# Nanobody mutants against a DinB family protein

The target is a DinB family protein from Verrucomicrobiota.

Target sequence: MNLLRANCELLRQGIQLLSRHDQRTFTASDPASYGSGIGAHLRHVLDHYRSFLDGMEKGMIDYDDRDRDTAEEKDRDVALASLSEIAGRLESTELDVGASVRVKVCASTVGEDLKSISSFGRELQFLVSHTVHHYALIAIASRMQGIHPDESFGVAPSTLKYLNTVRG

Starting nanobody, numbered sequentially rather than by an antibody scheme: EVQLVESGGGLVQPGGSLRLSCAASGFTLSERVNSWVRQAPGKGLEWIGHINQLSVKTYNPSLKSLVTISRDNSKNTLYLQMNSLRAEDTATYYCATSDEYASIGELEYWGQGTTVTVSS

Modelled complex:
Amino acid sequence: MNLLRANCELLRQGIQLLSRHDQRTFTASDPASYGSGIGAHLRHVLDHYRSFLDGMEKGMIDYDDRDRDTAEEKDRDVALASLSEIAGRLESTELDVGASVRVKVCASTVGEDLKSISSFGRELQFLVSHTVHHYALIAIASRMQGIHPDESFGVAPSTLKYLNTVRG
Amino acid sequence: EVQLVESGGGLVQPGGSLRLSCAASGFTLSERVNSWVRQAPGKGLEWIGHINQLSVKTYNPSLKSLVTISRDNSKNTLYLQMNSLRAEDTATYYCATSDEYASIGELEYWGQGTTVTVSS
């Protein structure tokens, strides 16, 4: 499964990135420059994967139904454990990327949420894009603190394959 | 009457393969979460994996490379394919169902089990 593997690879990139940080650099923020800290961005990534995994099991993906659990954004070791756990759940999953799945959308503060029809493949593609976005911000925050992520960090696996072809 | 009946167990040599079946009656398997669970002699229950209403399969990571779950909705039957069997895979194998994803303690209907013995 190429899309599941792509998402697993991004989560492994996160594990590798955190190995370059300590607790202080993980939680540091600077609203005047790079904004939110690495922990905050990573929690958003983890929340979206959890929403996908839970929704995959329940038949409805709700990316807006999240706990504002601060442990992951404030404790590097907790975030590492969560990355590993979620990667393990994705690795142990077998699904049809073409199969339909419902996605819940909050359309207003009043009335019922709207539900749309998507596919597992489309949602996995969204998770790649969403994760790459936050990883770009994590990379900026890391560099502003003197920590330089690997060149592959925050690069989608399909983009890495293309770049290797044109460079090589 | 709600019923789950496992079959296909027996004696198999190490390295062998076996396909277990779980025939359901009195309800429709594809409308529920269907699970495989095993219990080795003298040990506790070990979750193998499950397949949900969307045909999404989730496996115990330690067993993922050894097992495959499938379901034939036209026969209302759940299957467990096991390959490269080892002595430690000797166990009673159960199928079970629930309305939603559930831990072993929350599984609602259980079959009687089928015994697999892996021995020379």

All structures and effects on binding described here are computed, not measured.

## CDR2 contacts with target Ser92 to Leu95

Mutating nanobody tyrosine 59 to leucine gives a far poorer predicted binder than its parent, the starting design. Tyr59, in CDR2, forms backbone hydrogen bonds with target Ser92 and also hydrogen-bonds to target Glu94. The mutant cannot be placed reliably on the target. Leucine lacks both the ring and the hydroxyl, so either loss could be responsible.

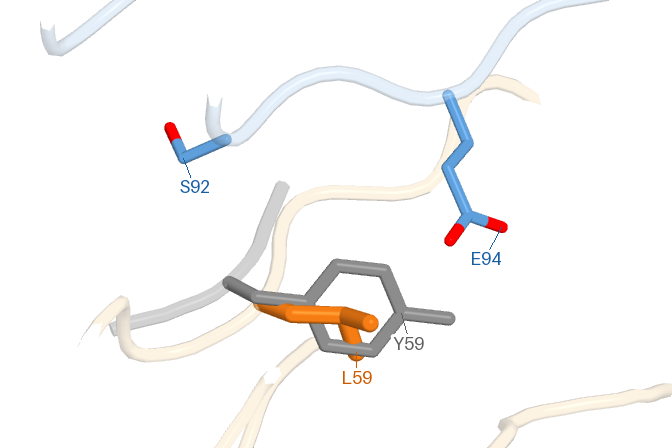
Tyrosine 59 to leucine, with the old side chain in gray, the new one in orange, and target Ser92 and Glu94 in blue. In every panel, a dashed line is a polar contact in that particular model; the description keeps to bonds found in a majority of the models.

With valine 56 to leucine, also in CDR2, computed binding goes down sharply. Val56 rests against a hydrophobic patch made of target Met56, Leu95 and Phe120, whereas the mutant has no well-defined binding mode. Leucine is also nonpolar, but it is longer and branches farther from the backbone, which suggests that the patch selects for shape as well as hydrophobicity.

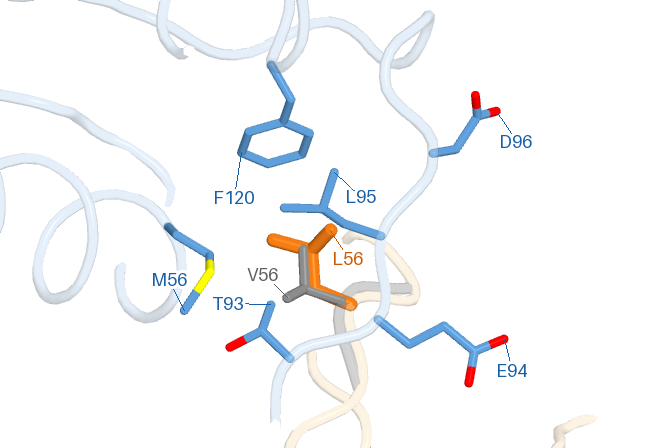
Valine 56 to leucine, overlaid on the parent's pose, with nearby target residues including Met56, Leu95 and Phe120.

## CDR1

Changing arginine 32 to tyrosine weakens the modelled interaction. Nanobody Arg32 makes no persistent contact with the target, and the mutant's placement is uncertain. The contacts do not explain this result.

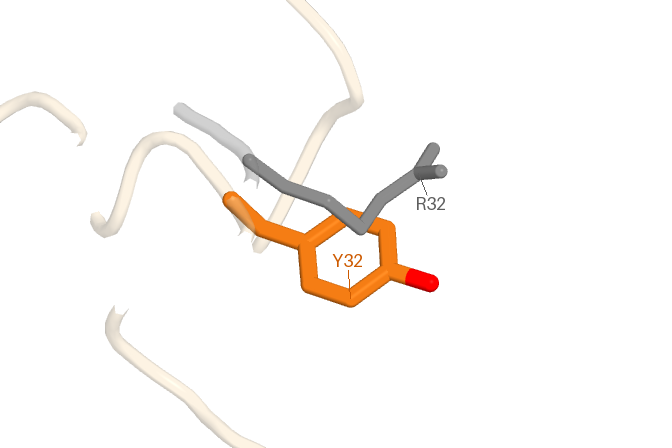
Arginine 32 to tyrosine, with no target residue close enough to be drawn.

## The CDR2 face from Leu54 to position 59

The lysine 57 to asparagine mutant is a much poorer predicted binder. In the parent, Lys57 pairs backbone to backbone with target Glu94, lies against that residue and forms a salt bridge with it. No dependable complex emerges with Asn57. Asparagine could in principle keep the backbone bond, so the loss of lysine's reach or positive charge is the likelier cause.

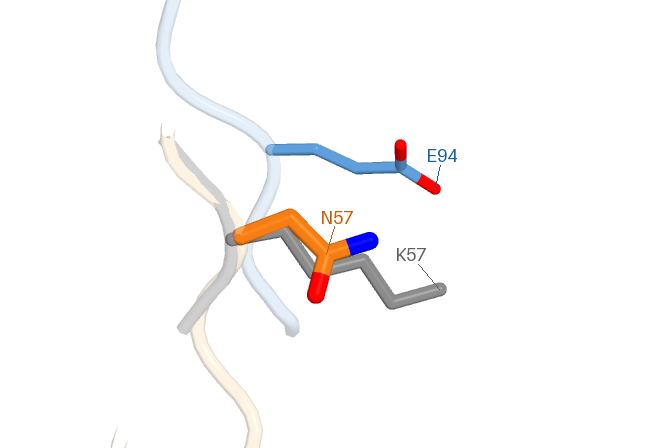
Lysine 57 to asparagine, overlaid on the parent's pose beside target Glu94.

The modelled interaction also gets much weaker on mutation of leucine 54 to aspartate. Leu54 covers target Gly59, a loop residue with no side chain, and the mutant finds no convincing position on the target. A short, charged side chain probably suits this spot badly, because it would have to shed water without gaining comparable packing.

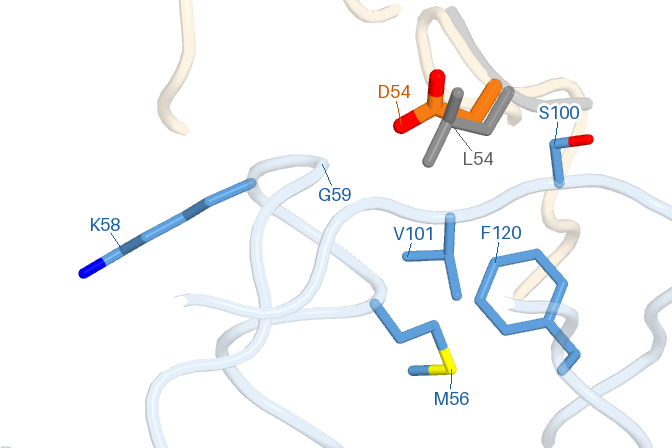
Leucine 54 to aspartate, overlaid on the parent's pose, with target residues including Met56, Lys58 and Gly59.

Mutating tyrosine 59 to phenylalanine makes computed binding go up, and this mutant becomes the parent. Phe59 keeps the backbone-to-backbone bond with target Ser92 and now packs against target Glu94 instead of hydrogen-bonding to it. Elsewhere, nanobody His50 and Thr58 gain hydrogen bonds to target Glu57, while framework Lys64 loses its bond to the backbone of target Glu91. Read alongside the leucine mutant, this suggests that the ring is the useful part of residue 59 and that the hydroxyl is dispensable. Some of the benefit may come indirectly, through the new bonds to Glu57.

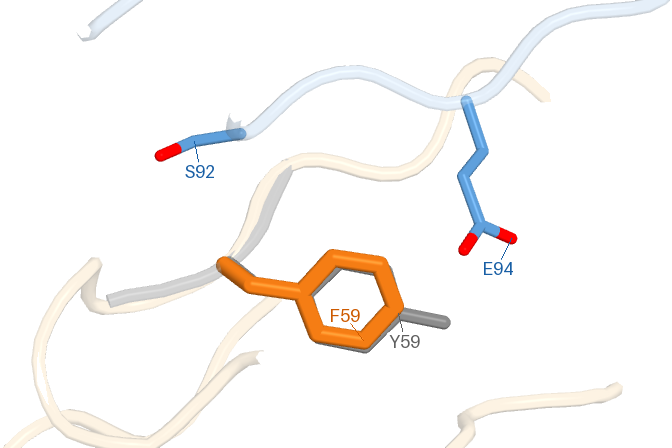
Tyrosine 59 to phenylalanine, with target Ser92 and Glu94.

In the Phe59 parent, valine 56 to tryptophan yields a far poorer predicted binder. Valine's fit against target Met56, Leu95 and Phe120 gives way to a complex with no reliable geometry. The bulky indole probably cannot be accommodated while the neighbouring CDR2 backbone stays close enough to bond with the target.

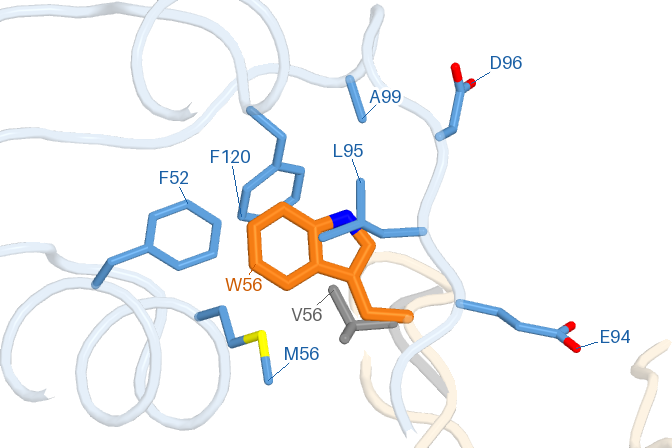
Valine 56 to tryptophan, overlaid on the parent's pose, with target residues including Phe52, Met56, Leu95 and Phe120.

Computed binding falls steeply with valine 56 to isoleucine as well. The mutant cannot be positioned with confidence, so there is no clear counterpart to valine's hydrophobic contacts. Isoleucine preserves the β-branch and adds only one methylene group, which implies that the patch has very little spare room.

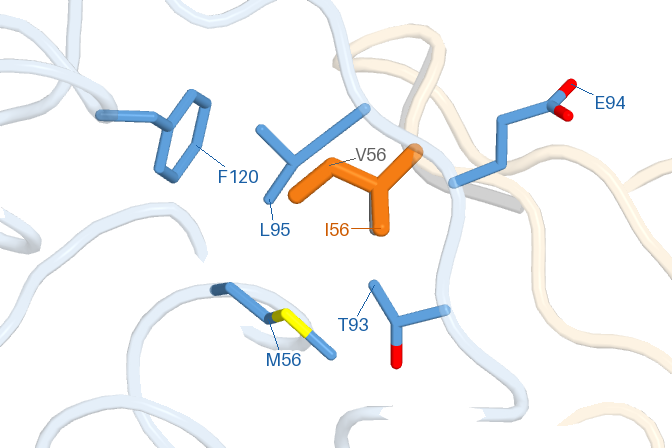
Valine 56 to isoleucine, with target Met56, Thr93, Glu94, Leu95 and Phe120.

## CDR3 at position 99

Changing aspartate 99 to lysine leaves computed binding about the same, and the parent keeps Asp99. Neither side chain touches the target consistently, which may be why a charge reversal is tolerated. The hydrogen bonds from nanobody His50 and Thr58 to target Glu57 disappear in this mutant at no evident cost. That argues against giving those bonds much of the credit for the earlier effect of Phe59.

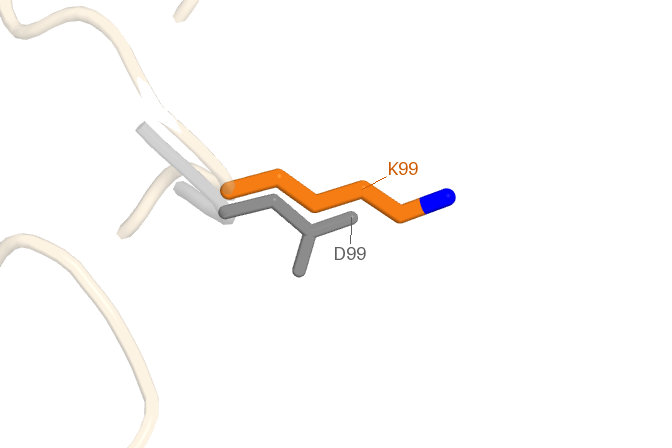
Aspartate 99 to lysine, with no target residue near enough to be shown.

## Residues facing target Met56 and Glu57

On mutation of valine 56 to lysine, the modelled interaction gets far weaker. The parent's packing against target Met56, Leu95 and Phe120 is not replaced by any credible arrangement. Lysine is likely to be doubly unsuitable, being longer than valine and bringing a charge to a nonpolar surface.

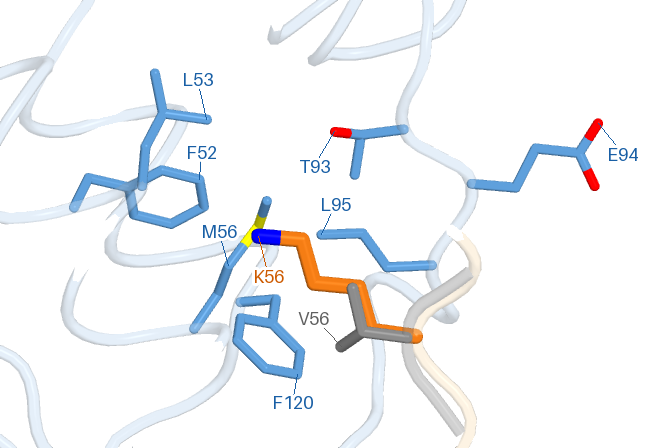
Valine 56 to lysine, overlaid on the parent's pose, with target residues including Met56, Glu94, Leu95 and Phe120.

The valine 56 to tyrosine mutant is likewise a much poorer predicted binder. An aromatic ring might seem a natural partner for target Met56 and Phe120, which valine touches, yet the mutant has no settled binding mode. Leucine, isoleucine, tryptophan, lysine and tyrosine differ widely in chemistry, but all are larger than valine. A size limit is the simplest explanation that covers them all.

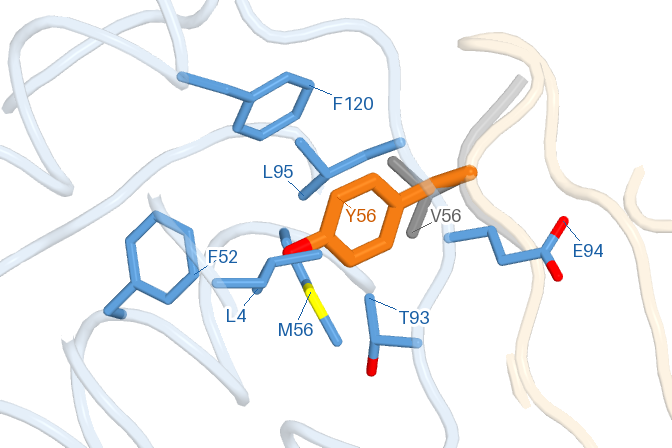
Valine 56 to tyrosine, overlaid on the parent's pose, with target residues including Phe52, Met56, Leu95 and Phe120.

Mutating threonine 58 to isoleucine strengthens the modelled interaction, and Ile58 is carried forward with Phe59. In the parent this CDR2 residue hydrogen-bonds to target Glu57, whereas isoleucine packs against target Met56 and Glu57. Both side chains are β-branched, so the main change is from a hydroxyl to a larger nonpolar group. The added packing appears to be worth more than the hydrogen bond, perhaps because water can satisfy the glutamate just as well.

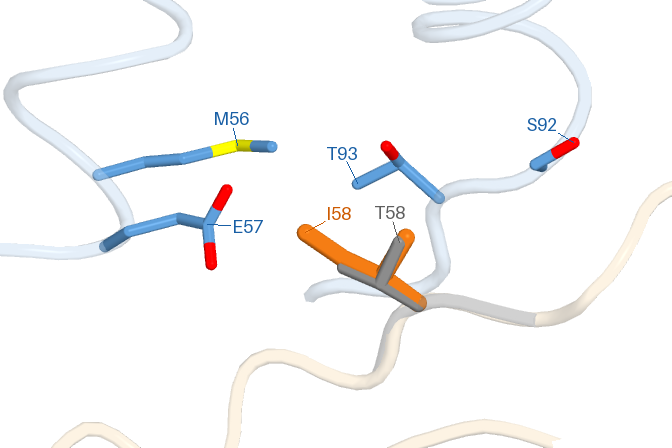
Threonine 58 to isoleucine, with target Met56, Glu57, Ser92 and Thr93.

In CDR3, tyrosine 101 to alanine produces a better predicted binder, which becomes the new parent. Tyr101 lies against target Glu57 in the starting design but has no stable contact once Ile58 and Phe59 are present. Ala101 only grazes Glu57, while nanobody Asn52 gains a hydrogen bond to that same target residue. Since alanine offers little contact of its own, the benefit is probably indirect: removing a large, unengaged ring may let Glu57 settle against CDR2.

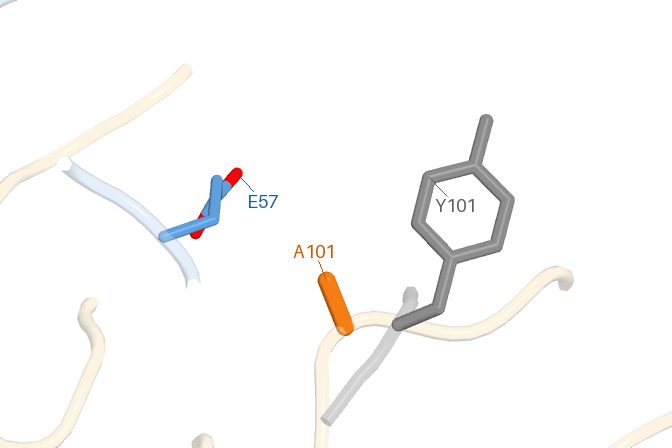
Tyrosine 101 to alanine, with target Glu57.

## CDR2 beside target Thr93, Glu94 and Gly59

With isoleucine 58 to asparagine, computed binding goes down by a large margin. In the current parent, Ile58 sits against target Thr93. Asn58 instead forms hydrogen bonds to target Glu57 and Thr93, but these evidently do not compensate. Threonine and asparagine both make polar contacts here and both fare worse than isoleucine, supporting a preference for nonpolar packing. A hydrogen bond across an interface often just replaces one to water and need not bring a net gain.

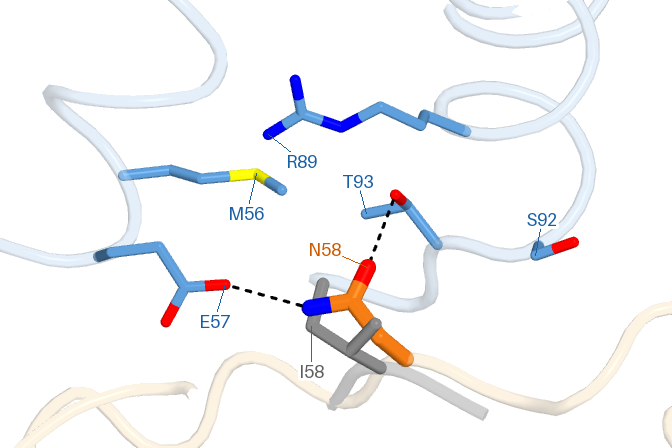
Isoleucine 58 to asparagine, with target Met56, Glu57, Arg89, Ser92 and Thr93.

The modelled interaction gets weaker with phenylalanine 59 to histidine. His59 retains the backbone bond to target Ser92 but loses phenylalanine's packing against target Glu94. Nanobody Lys64 also shifts its contacts, regaining the hydrogen bond to the backbone of target Glu91 and no longer resting on Ser92. The smaller, more polar imidazole seems unable to stand in for a six-membered ring, a reading that also fits the leucine and tyrosine variants.

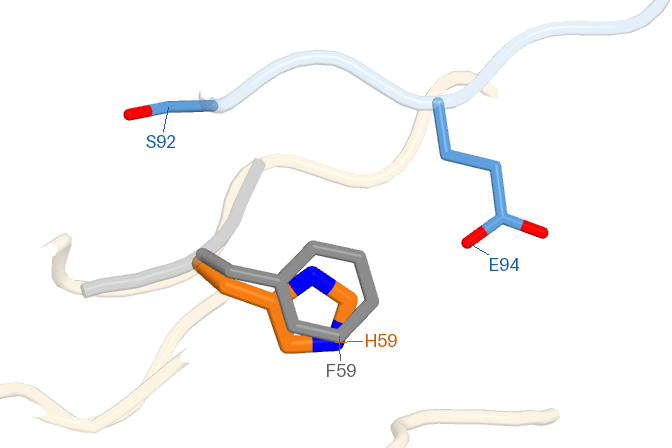
Phenylalanine 59 to histidine, with target Ser92 and Glu94.

Mutating leucine 54 to phenylalanine makes no clear difference to computed binding, so Leu54 stays. Leucine contacts target Gly59, while the phenyl ring spreads over target Glu57, Lys58 and Gly59 without apparent benefit. Together with the aspartate mutant, this suggests that position 54 needs hydrophobic character but has some latitude in size.

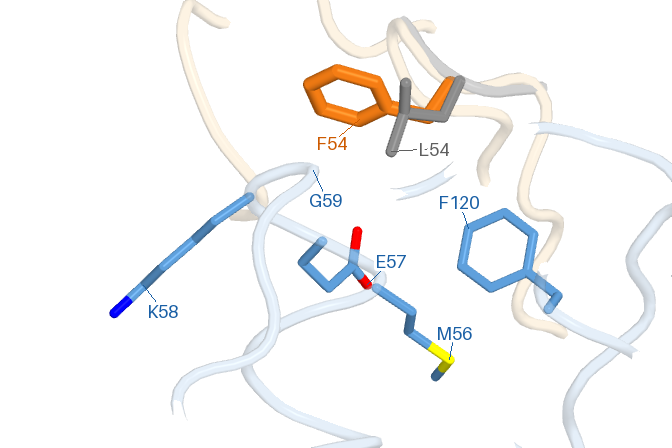
Leucine 54 to phenylalanine, with target Met56, Glu57, Lys58, Gly59 and Phe120.

## The interface as a whole

The best design combines threonine 58 to isoleucine, tyrosine 59 to phenylalanine and tyrosine 101 to alanine. It is a far better predicted binder than the starting nanobody, although its interface is modelled with only moderate confidence.

Final sequence: EVQLVESGGGLVQPGGSLRLSCAASGFTLSERVNSWVRQAPGKGLEWIGHINQLSVKIFNPSLKSLVTISRDNSKNTLYLQMNSLRAEDTATYYCATSDEAASIGELEYWGQGTTVTVSS

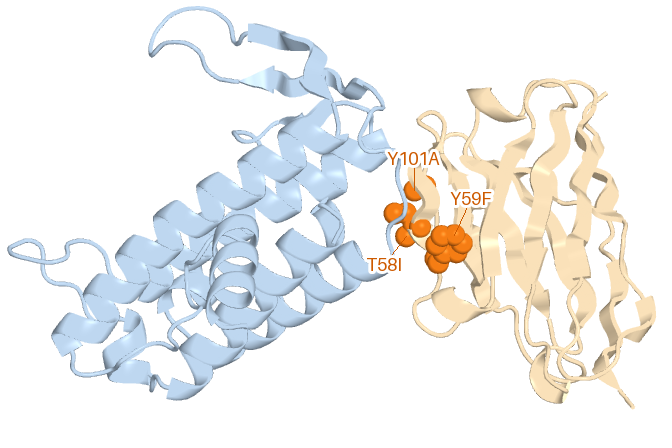
The whole final complex, with the target in pale blue, the nanobody in pale orange and the side chains that differ from the start as orange spheres.

The predictions favor an interface carried by CDR2. The backbones of nanobody Lys57 and Phe59 pair with those of target Glu94 and Ser92, respectively. Nanobody His50 and Asn52 hydrogen-bond to target Glu57, Asn52 also bonds to the backbone of target Met56, and framework Lys64 leans on target Glu91 and Ser92. His50, Asn52 and Lys64 are not mutated here, so their importance is untested.

Among the side chains compared, the predictions favor a compact valine at nanobody position 56, against target Met56, Leu95 and Phe120. They prefer leucine or phenylalanine at 54 over target Gly59, nonpolar isoleucine at 58 beside target Thr93, and a plain phenyl ring at 59 against target Glu94. Lysine is preferred to asparagine at 57. Its salt bridge is absent from the final model, so its long side chain may matter as much as its charge. In CDR3, alanine is preferred to tyrosine at 101, and either charge is tolerated at 99.

The changes to avoid, on the same computed evidence, are a residue larger than valine at 56, aspartate at 54, asparagine at 57, small polar residues at 58, leucine or histidine at 59, and tyrosine in place of Arg32. Overall, the predictions favor closely fitting nonpolar side chains around a hydrogen-bonded CDR2 backbone over extra bulk or extra polar contacts.